# Nanobody side chains at the interface with a DUF4440 protein

The target was a DUF4440 domain-containing protein from Micrococcales.

Target sequence: MTDATAAAIAGELALLDPALRADRDTASRLIDPEFVEVGQGGRLWDHAAILHEFGSASSMPHVMVSEMDARRLADHLVLVTYVSTIENRSVRRSSIWRDSDVGWRVMFHQGTRID

Starting nanobody, numbered sequentially like the target: DVQLVESGGGLVQAGGSLRLSCAASGFTSSIIARYWGRQAPGKGREWVSGIIANGAFKAYASSVKGRFTISRDNAKNTLYLQMNNLKPEDTALYYCVKVTLRLGASSGSASFDYYWGQGTQVTVSS

Co-folded model of the target and the binder:
């Protein structure tokens, strides 16, 4: 049996990979149909909008991840938290991953800029 | 057939350093991540550090921030963990993992498959 926290971390890291993001079919299988993201500027993104953004990006900046942690909130829910850094700009991030009959999917993401 | 063999563990005093190695063999076509985990006596598994995107991105758990460095040697298919300033709390069986993503033929499903080794023991004395 796969550990729920391991599955959520694997999924979060997979969605950071530019090659996976560019693969619409694969990326869509890791993103819950009810997905919502609150961007670091306050914009709301849904499933379709985030997949379009992944597919339309012309370049993918290098991302450094630190302070990665995951904890189980319930049998089918994991909270993942970390800090991402791109070109000296850091964002504190949280994601909620949900297990279902089709696998683990991210259902919520929020970033908060660290100045 | 995927095989992972860890090495480099041992007994070390607090403040010391160790370098762990994970040699991999066999072929997989869908590796999405390679990482180190650890399990202390009587505790659950803890994710420690990972590397993705063929080495471009490195990630660390908060518990090892600034003390551990993950790296890889692509030519030798080997993953490393440099552990500095070791603490008694770092005592654990350390194991490496390859993670692959398997897509279902229909319904849009995706699953993670894990390949792990037997681990190498790290014991940090006070």

All structures were computed, and the effect of each replacement was inferred from predictions rather than measured.

## Candidate 1: A53F + A59Y + F112H

For the A53F + A59Y + F112H variant, predicted binding deteriorated sharply. Originally, binder A53 grazed target D17, A59 lay against target V65, and F112 covered target A7, A10 and G11. The variant could not be placed reliably, so crowding by the new rings and the polarity of histidine were only possible causes. The starting design remained the running best.

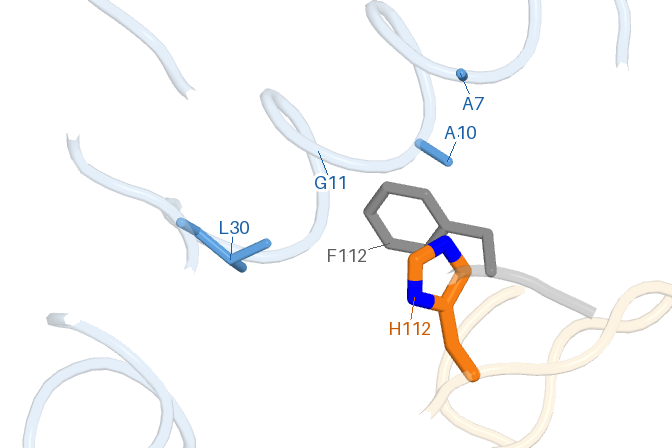
F112H laid onto the earlier pose near target A7, A10, G11 and L30, with the old side chain gray, the new one orange and target residues blue. In every panel, a dashed line is a polar contact in that particular model; the text follows the consensus of the predictions, so the two can differ.

## Candidate 2: G108K + Y114G

In summary, G108K + Y114G was a predicted setback. Binder K108 preserved the backbone hydrogen bond to target R105, though it put like charges close together. G114 hydrogen-bonded to target T2 through its backbone but gave up the tyrosine's packing and its bond to target A7. Binder K58 also lost its backbone pairing with target V65. Neither replacement was kept.

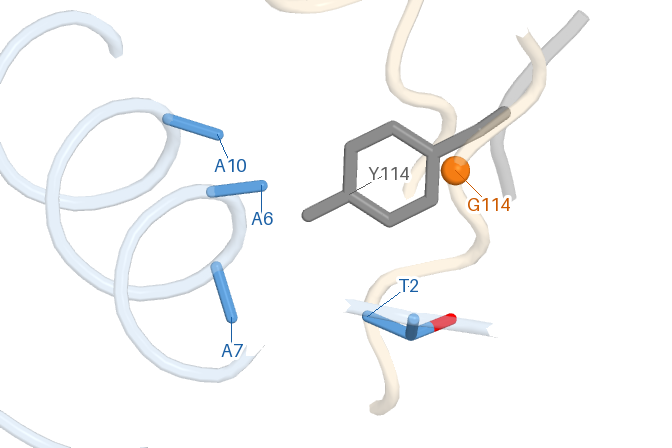
Y114G with target T2, A6, A7 and A10.

## Candidate 3: Y35F + G55N

With Y35F + G55N, modelled binding improved greatly over the running best. In CDR1, Y35 had hardly reached target A6, whereas F35 settled against target I9, A10 and L13. Removing the hydroxyl plausibly let the ring sit on this nonpolar helix face without burying a polar group.

Binder N55 only brushed target D17 and P18, but its neighbor N54 gained a hydrogen bond to D17, so either replacement could have contributed. Both were carried forward.

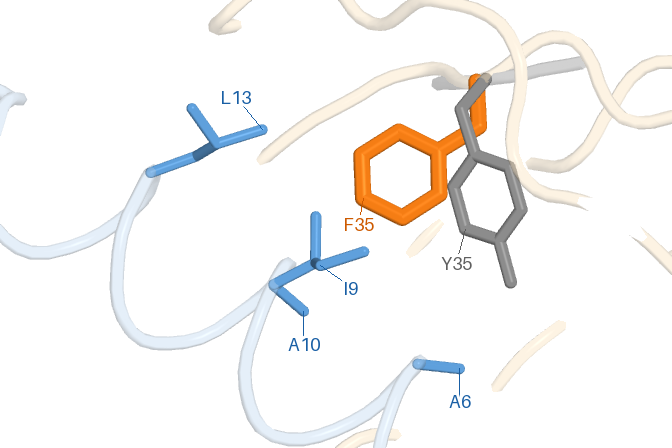
Y35F with target A6, I9, A10 and L13.

## Candidate 4: F35L + A59Y + L103N

Given F35L + A59Y + L103N, the target was expected to find the nanobody a much looser partner. No dependable complex emerged. Binder F35 had covered the helix, A59 had rested on target L13 and V65, and L103 on target R29. A59Y had now appeared in both unplaceable candidates, hinting at limited room there, though it was never tried alone. The running best stayed.

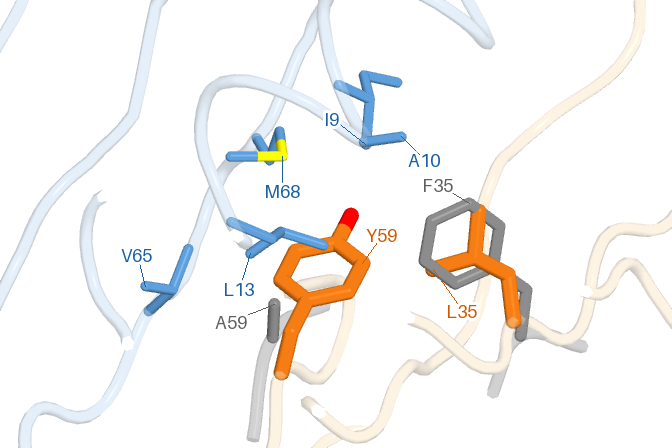
A59Y and F35L with target I9, A10, L13, V65 and M68.

## Candidate 5: N54S + F112L

For N54S + F112L, computed binding deteriorated severely. Binder S54 retained the hydrogen bond to target D17 but not the asparagine's packing. F112 had spanned target A7, A10, G11 and L30, while leucine reached only A7. That reduced coverage may have mattered in this background, but the replacements were not separated. The pair was discarded.

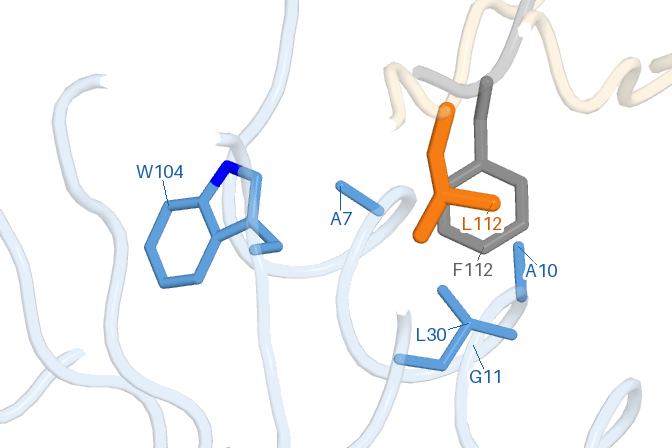
F112L with target A7, A10, G11, L30 and W104.

## Candidate 6: L101D + L103S + F112V

L101D + L103S + F112V amounted to a major predicted setback, with no trustworthy binding geometry. These CDR3 positions had supplied hydrophobic contact: L101 with target L30, L103 with target R29, and F112 with the first helix and L30. Making them charged, polar or smaller together probably removed too much of it. None was retained.

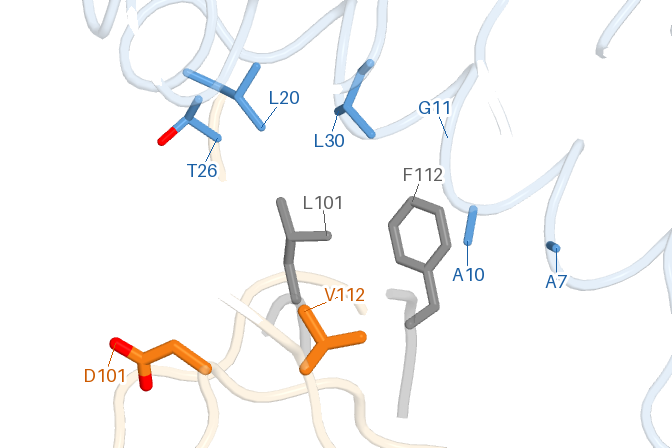
F112V and L101D laid onto the earlier pose near target A7, A10, G11, L20, T26 and L30.

## Candidate 7: N55I + S109Y + F112W

Relative to the running best, N55I + S109Y + F112W was predicted to bind far more weakly. Binder Y109 and W112 reproduced their predecessors' contacts, and I55 leaned on target D17 and P18. However, binder N54 lost its hold on D17, and F35 lost target L13. The extra bulk may have disturbed these other contacts, and the set was dropped.

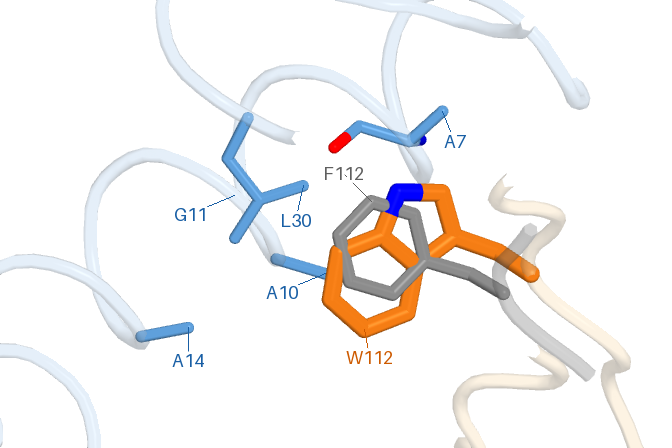
F112W with target A7, A10, G11, A14 and L30.

## Candidate 8: I52T + S109F

With I52T + S109F engineered in, the target was expected to find a looser partner. The smaller binder T52 kept target L13 but no longer reached D17. F109 made the same backbone bond to target R29 and contact with V102 as serine, so a ring again found no additional partner there. Neither went forward.

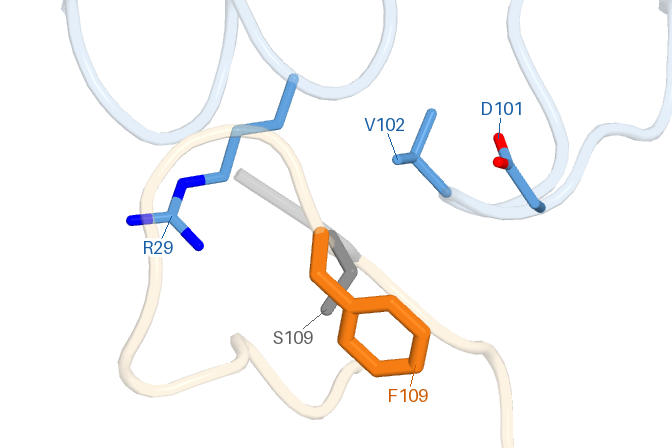
S109F with target R29, D101 and V102.

## Candidate 9: F35Y + N55L

For the F35Y + N55L variant, predicted binding fell steeply, and the binder's position became uncertain. This restored the hydroxyl on the ring that had faced target I9, A10 and L13, and put leucine beside target D17 and P18. The result fitted a preference for a nonpolar residue at binder position 35, although N55L could have shared the blame. The running best held.

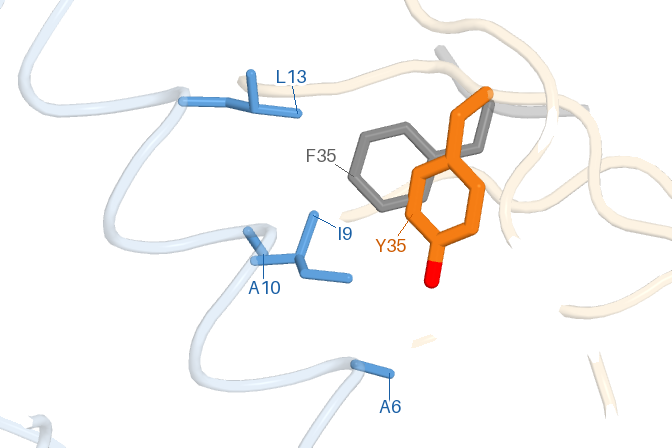
F35Y with target A6, I9, A10 and L13.

## Candidate 10: L103F + F112V + Y114L

The summary for L103F + F112V + Y114L was a large computed setback. Binder F103 added target T26 to its R29 contact, and L114 lay against target A6 and A7 without the tyrosine's hydrogen bonds. V112 touched only target A10, apparently too short to bridge to L30. Staying hydrophobic was not enough, and all were set aside.

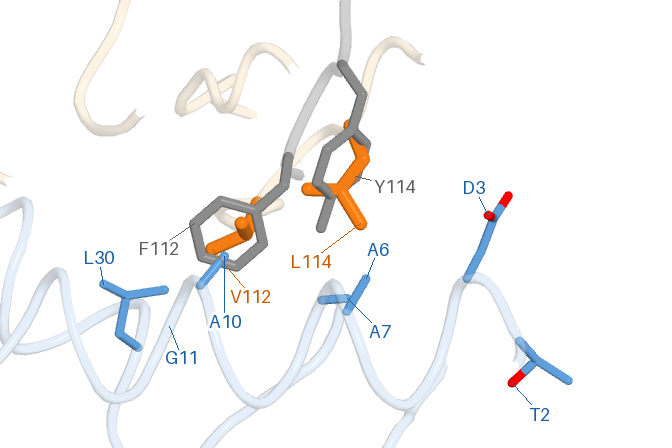
F112V and Y114L with target T2, D3, A6, A7, A10, G11 and L30.

## Candidate 11: G104N + G108S

Against the running best, modelled binding deteriorated with G104N + G108S. Binder N104 and S108 kept the backbone hydrogen bonds to target R29 and R105, respectively, so the contacts did not explain the decline. Glycine may have allowed a loop shape that other residues adopt less easily. Both glycines stayed.

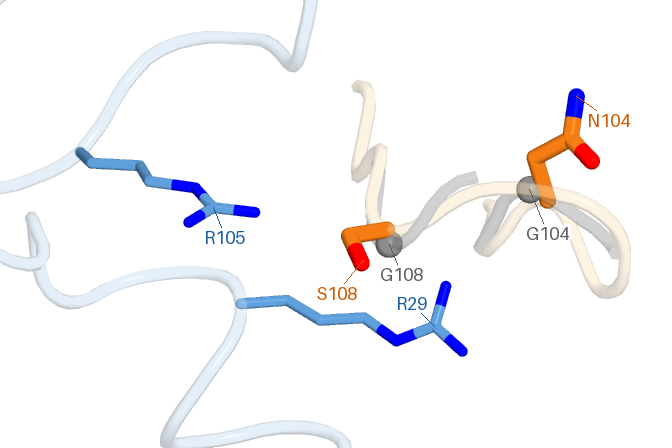
G108S and G104N with target R29 and R105.

## Candidate 12: A105I + S107A + A110M

If given A105I + S107A + A110M, the nanobody was expected to be a much looser partner. Binder I105 and A107 had no lasting target contact. M110 extended from target R29 to T26 and L30, but binder L101 lost L30, and K58 lost its pairing with target V65. Methionine may have displaced an existing contact in making its own. The set was not adopted.

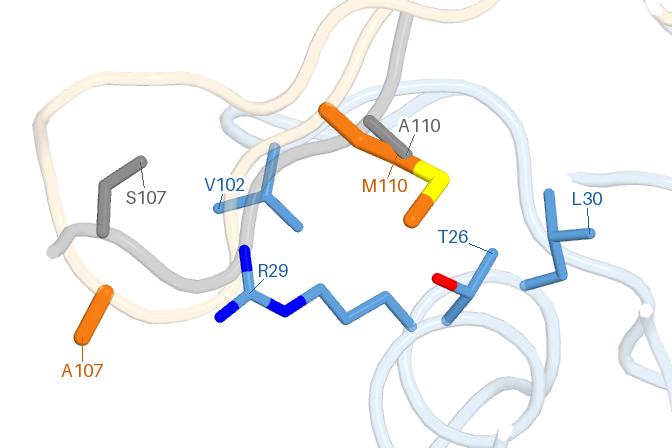
A110M and S107A with target T26, R29, L30 and V102.

## Candidate 13: F35W + F112L

For F35W + F112L, binding was predicted to deteriorate heavily, and no credible arrangement was found. Both binder phenylalanines had touched target A10 on the first helix. Enlarging one while shrinking the other may have spoiled their joint fit, though neither could be singled out. Both phenylalanines remained.

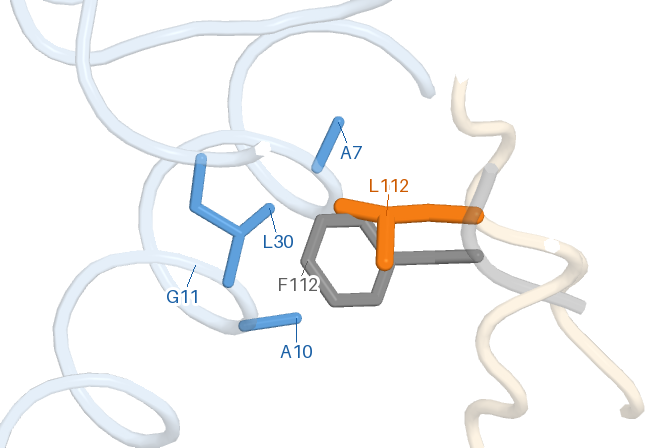
F112L with target A7, A10, G11 and L30.

## Candidate 14: A56V + A110K

A56V + A110K came out as a severe predicted setback, again without a reliable complex. Binder A56 had only skimmed target H62, while A110 had nestled against target R29 and paired backbones with V102. A long, positive lysine beside that arginine was a plausible problem, but an unconfirmed one. The running best was unchanged.

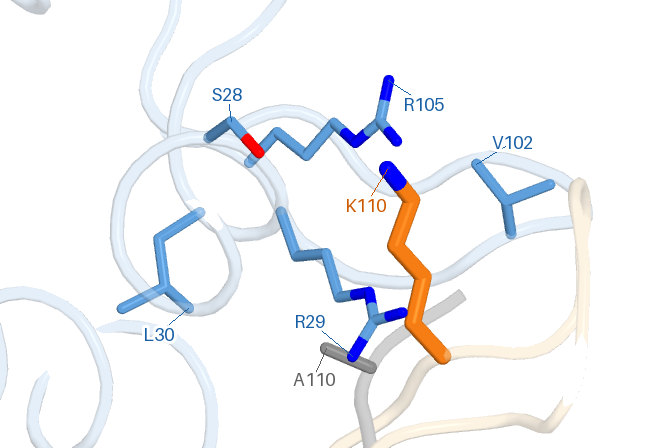
A110K with target S28, R29, L30, V102 and R105.

## Candidate 15: N54S + Y114T

Relative to the running best, N54S + Y114T improved predicted binding. Binder S54 still hydrogen-bonded to target D17. T114 surrendered the tyrosine's bonds to the target A6 and A7 backbone and only grazed D3 and A6. Meanwhile, binder I32 and A33 met target A10, and F35 traded target L13 for A6.

The smaller residue may have let the helix settle closer to CDR1. Size alone was no explanation, however, since glycine and leucine at 114 had appeared in losing candidates, as had N54S. Both replacements joined the running best.

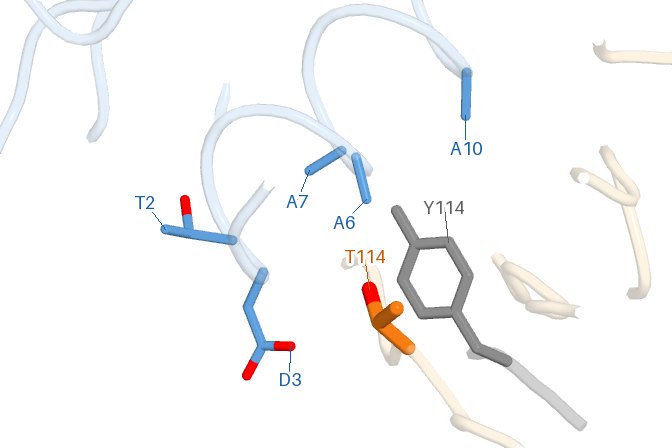
Y114T with target T2, D3, A6, A7 and A10.

## Candidate 16: F35M + I52R

With F35M + I52R, the target was expected to find an essentially unchanged partner. Binder M35 matched phenylalanine's contacts with target A6, I9 and A10, suggesting that aromaticity was not essential. R52 kept target L13, reached A14 and formed a salt bridge with D17. That charge pair brought no net gain in this combination, and neither replacement was kept.

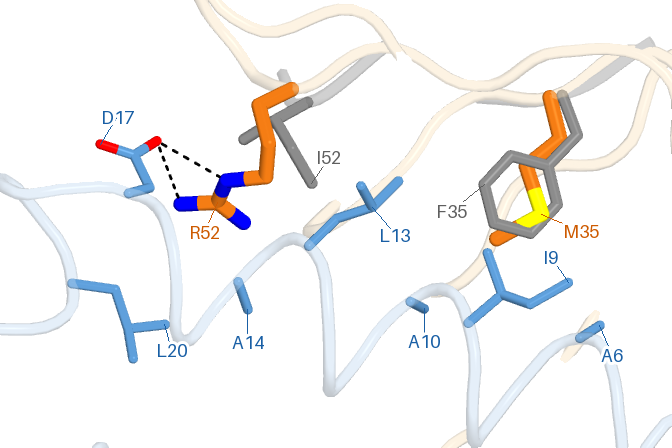
F35M and I52R with target A6, I9, A10, L13, A14, D17 and L20.

## Candidate 17: N55R + F57I + S107N

For the N55R + F57I + S107N variant, computed binding improved. Binder R55 had no persistent target contact, and N107 only brushed target V102. I57 kept target L16 but gave up the ring's contacts with P18 and V63. Elsewhere, binder F112 gained target A10, and I32 moved from A10 to A14. These contacts offered no clear explanation, though a small reseating was possible. All three were carried forward.

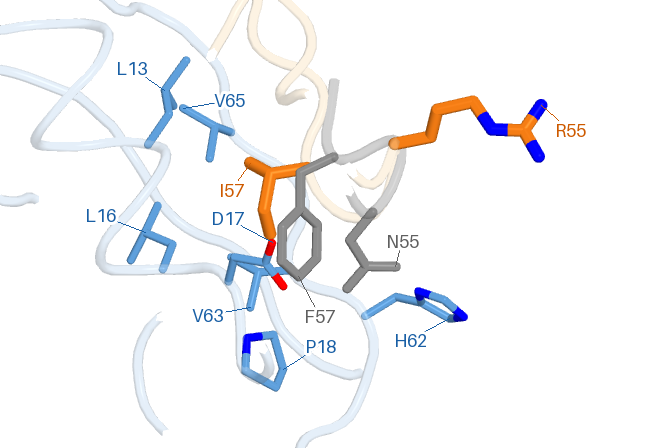
F57I and N55R with target L13, L16, D17, P18, H62, V63 and V65.

## Candidate 18: I52P + I57V + F112L

In summary, I52P + I57V + F112L was predicted to be roughly neutral. Binder P52 kept target L13 and D17, and V57 kept target L16. L112 held only target A7, losing A10, G11, L30 and W104. New backbone hydrogen bonds from binder A53 and S54 to D17 may have compensated. F112L was therefore tolerable in this combination, but the running best stayed.

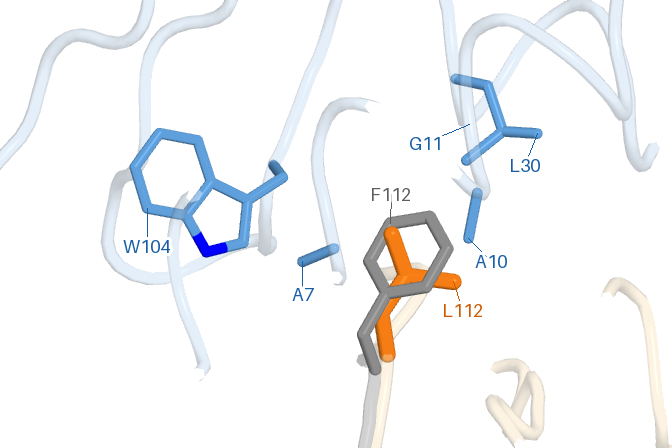
F112L with target A7, A10, G11, L30 and W104.

## The overall best design

Candidate 17 was the overall best, with a confidently modelled interface and far better predicted binding than the start. It carried Y35F + N54S + G55R + F57I + S107N + Y114T.

Final sequence: DVQLVESGGGLVQAGGSLRLSCAASGFTSSIIARFWGRQAPGKGREWVSGIIASRAIKAYASSVKGRFTISRDNAKNTLYLQMNNLKPEDTALYYCVKVTLRLGASNGSASFDTYWGQGTQVTVSS

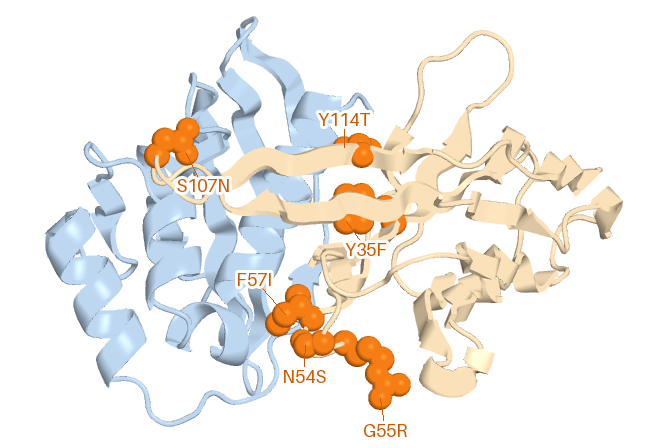
The final complex, with the target pale blue, the binder pale orange and side chains differing from the start as orange spheres.

## What the predictions favored for this target

The predictions favored nonpolar coverage of the target's first helix, around A6, I9, A10 and L13. Phenylalanine suited binder position 35, with methionine tolerated in a neutral pair. Phenylalanine at 112 bridged that helix to target L30 and W104, and no candidate replacing it improved. Threonine at 114 accompanied a gain despite making little contact.

In CDR2, they favored hydrophobic residues at 52 and 57 against target L13 and L16, a hydrogen-bonding residue at 54 for target D17, and alanine at 59. The framework contributed too: W47 lay against target M1, I9 and M68, Y60 paired backbones with the V65 to M68 stretch, and R45, Y95 and W116 met the target's N terminus. These framework positions were never varied.

In CDR3, they favored leucines at 101 and 103 against target L30 and R29, and small residues at 104, 108, 109 and 110, whose backbones bonded to target R29, R105 and V102.

The choices to avoid were tyrosine at 35 or 59, polar residues in place of those leucines, added bulk at the small CDR3 positions, and probably isoleucine or leucine at 55. Every replacement was tried in combination, so each of these preferences remained an inference.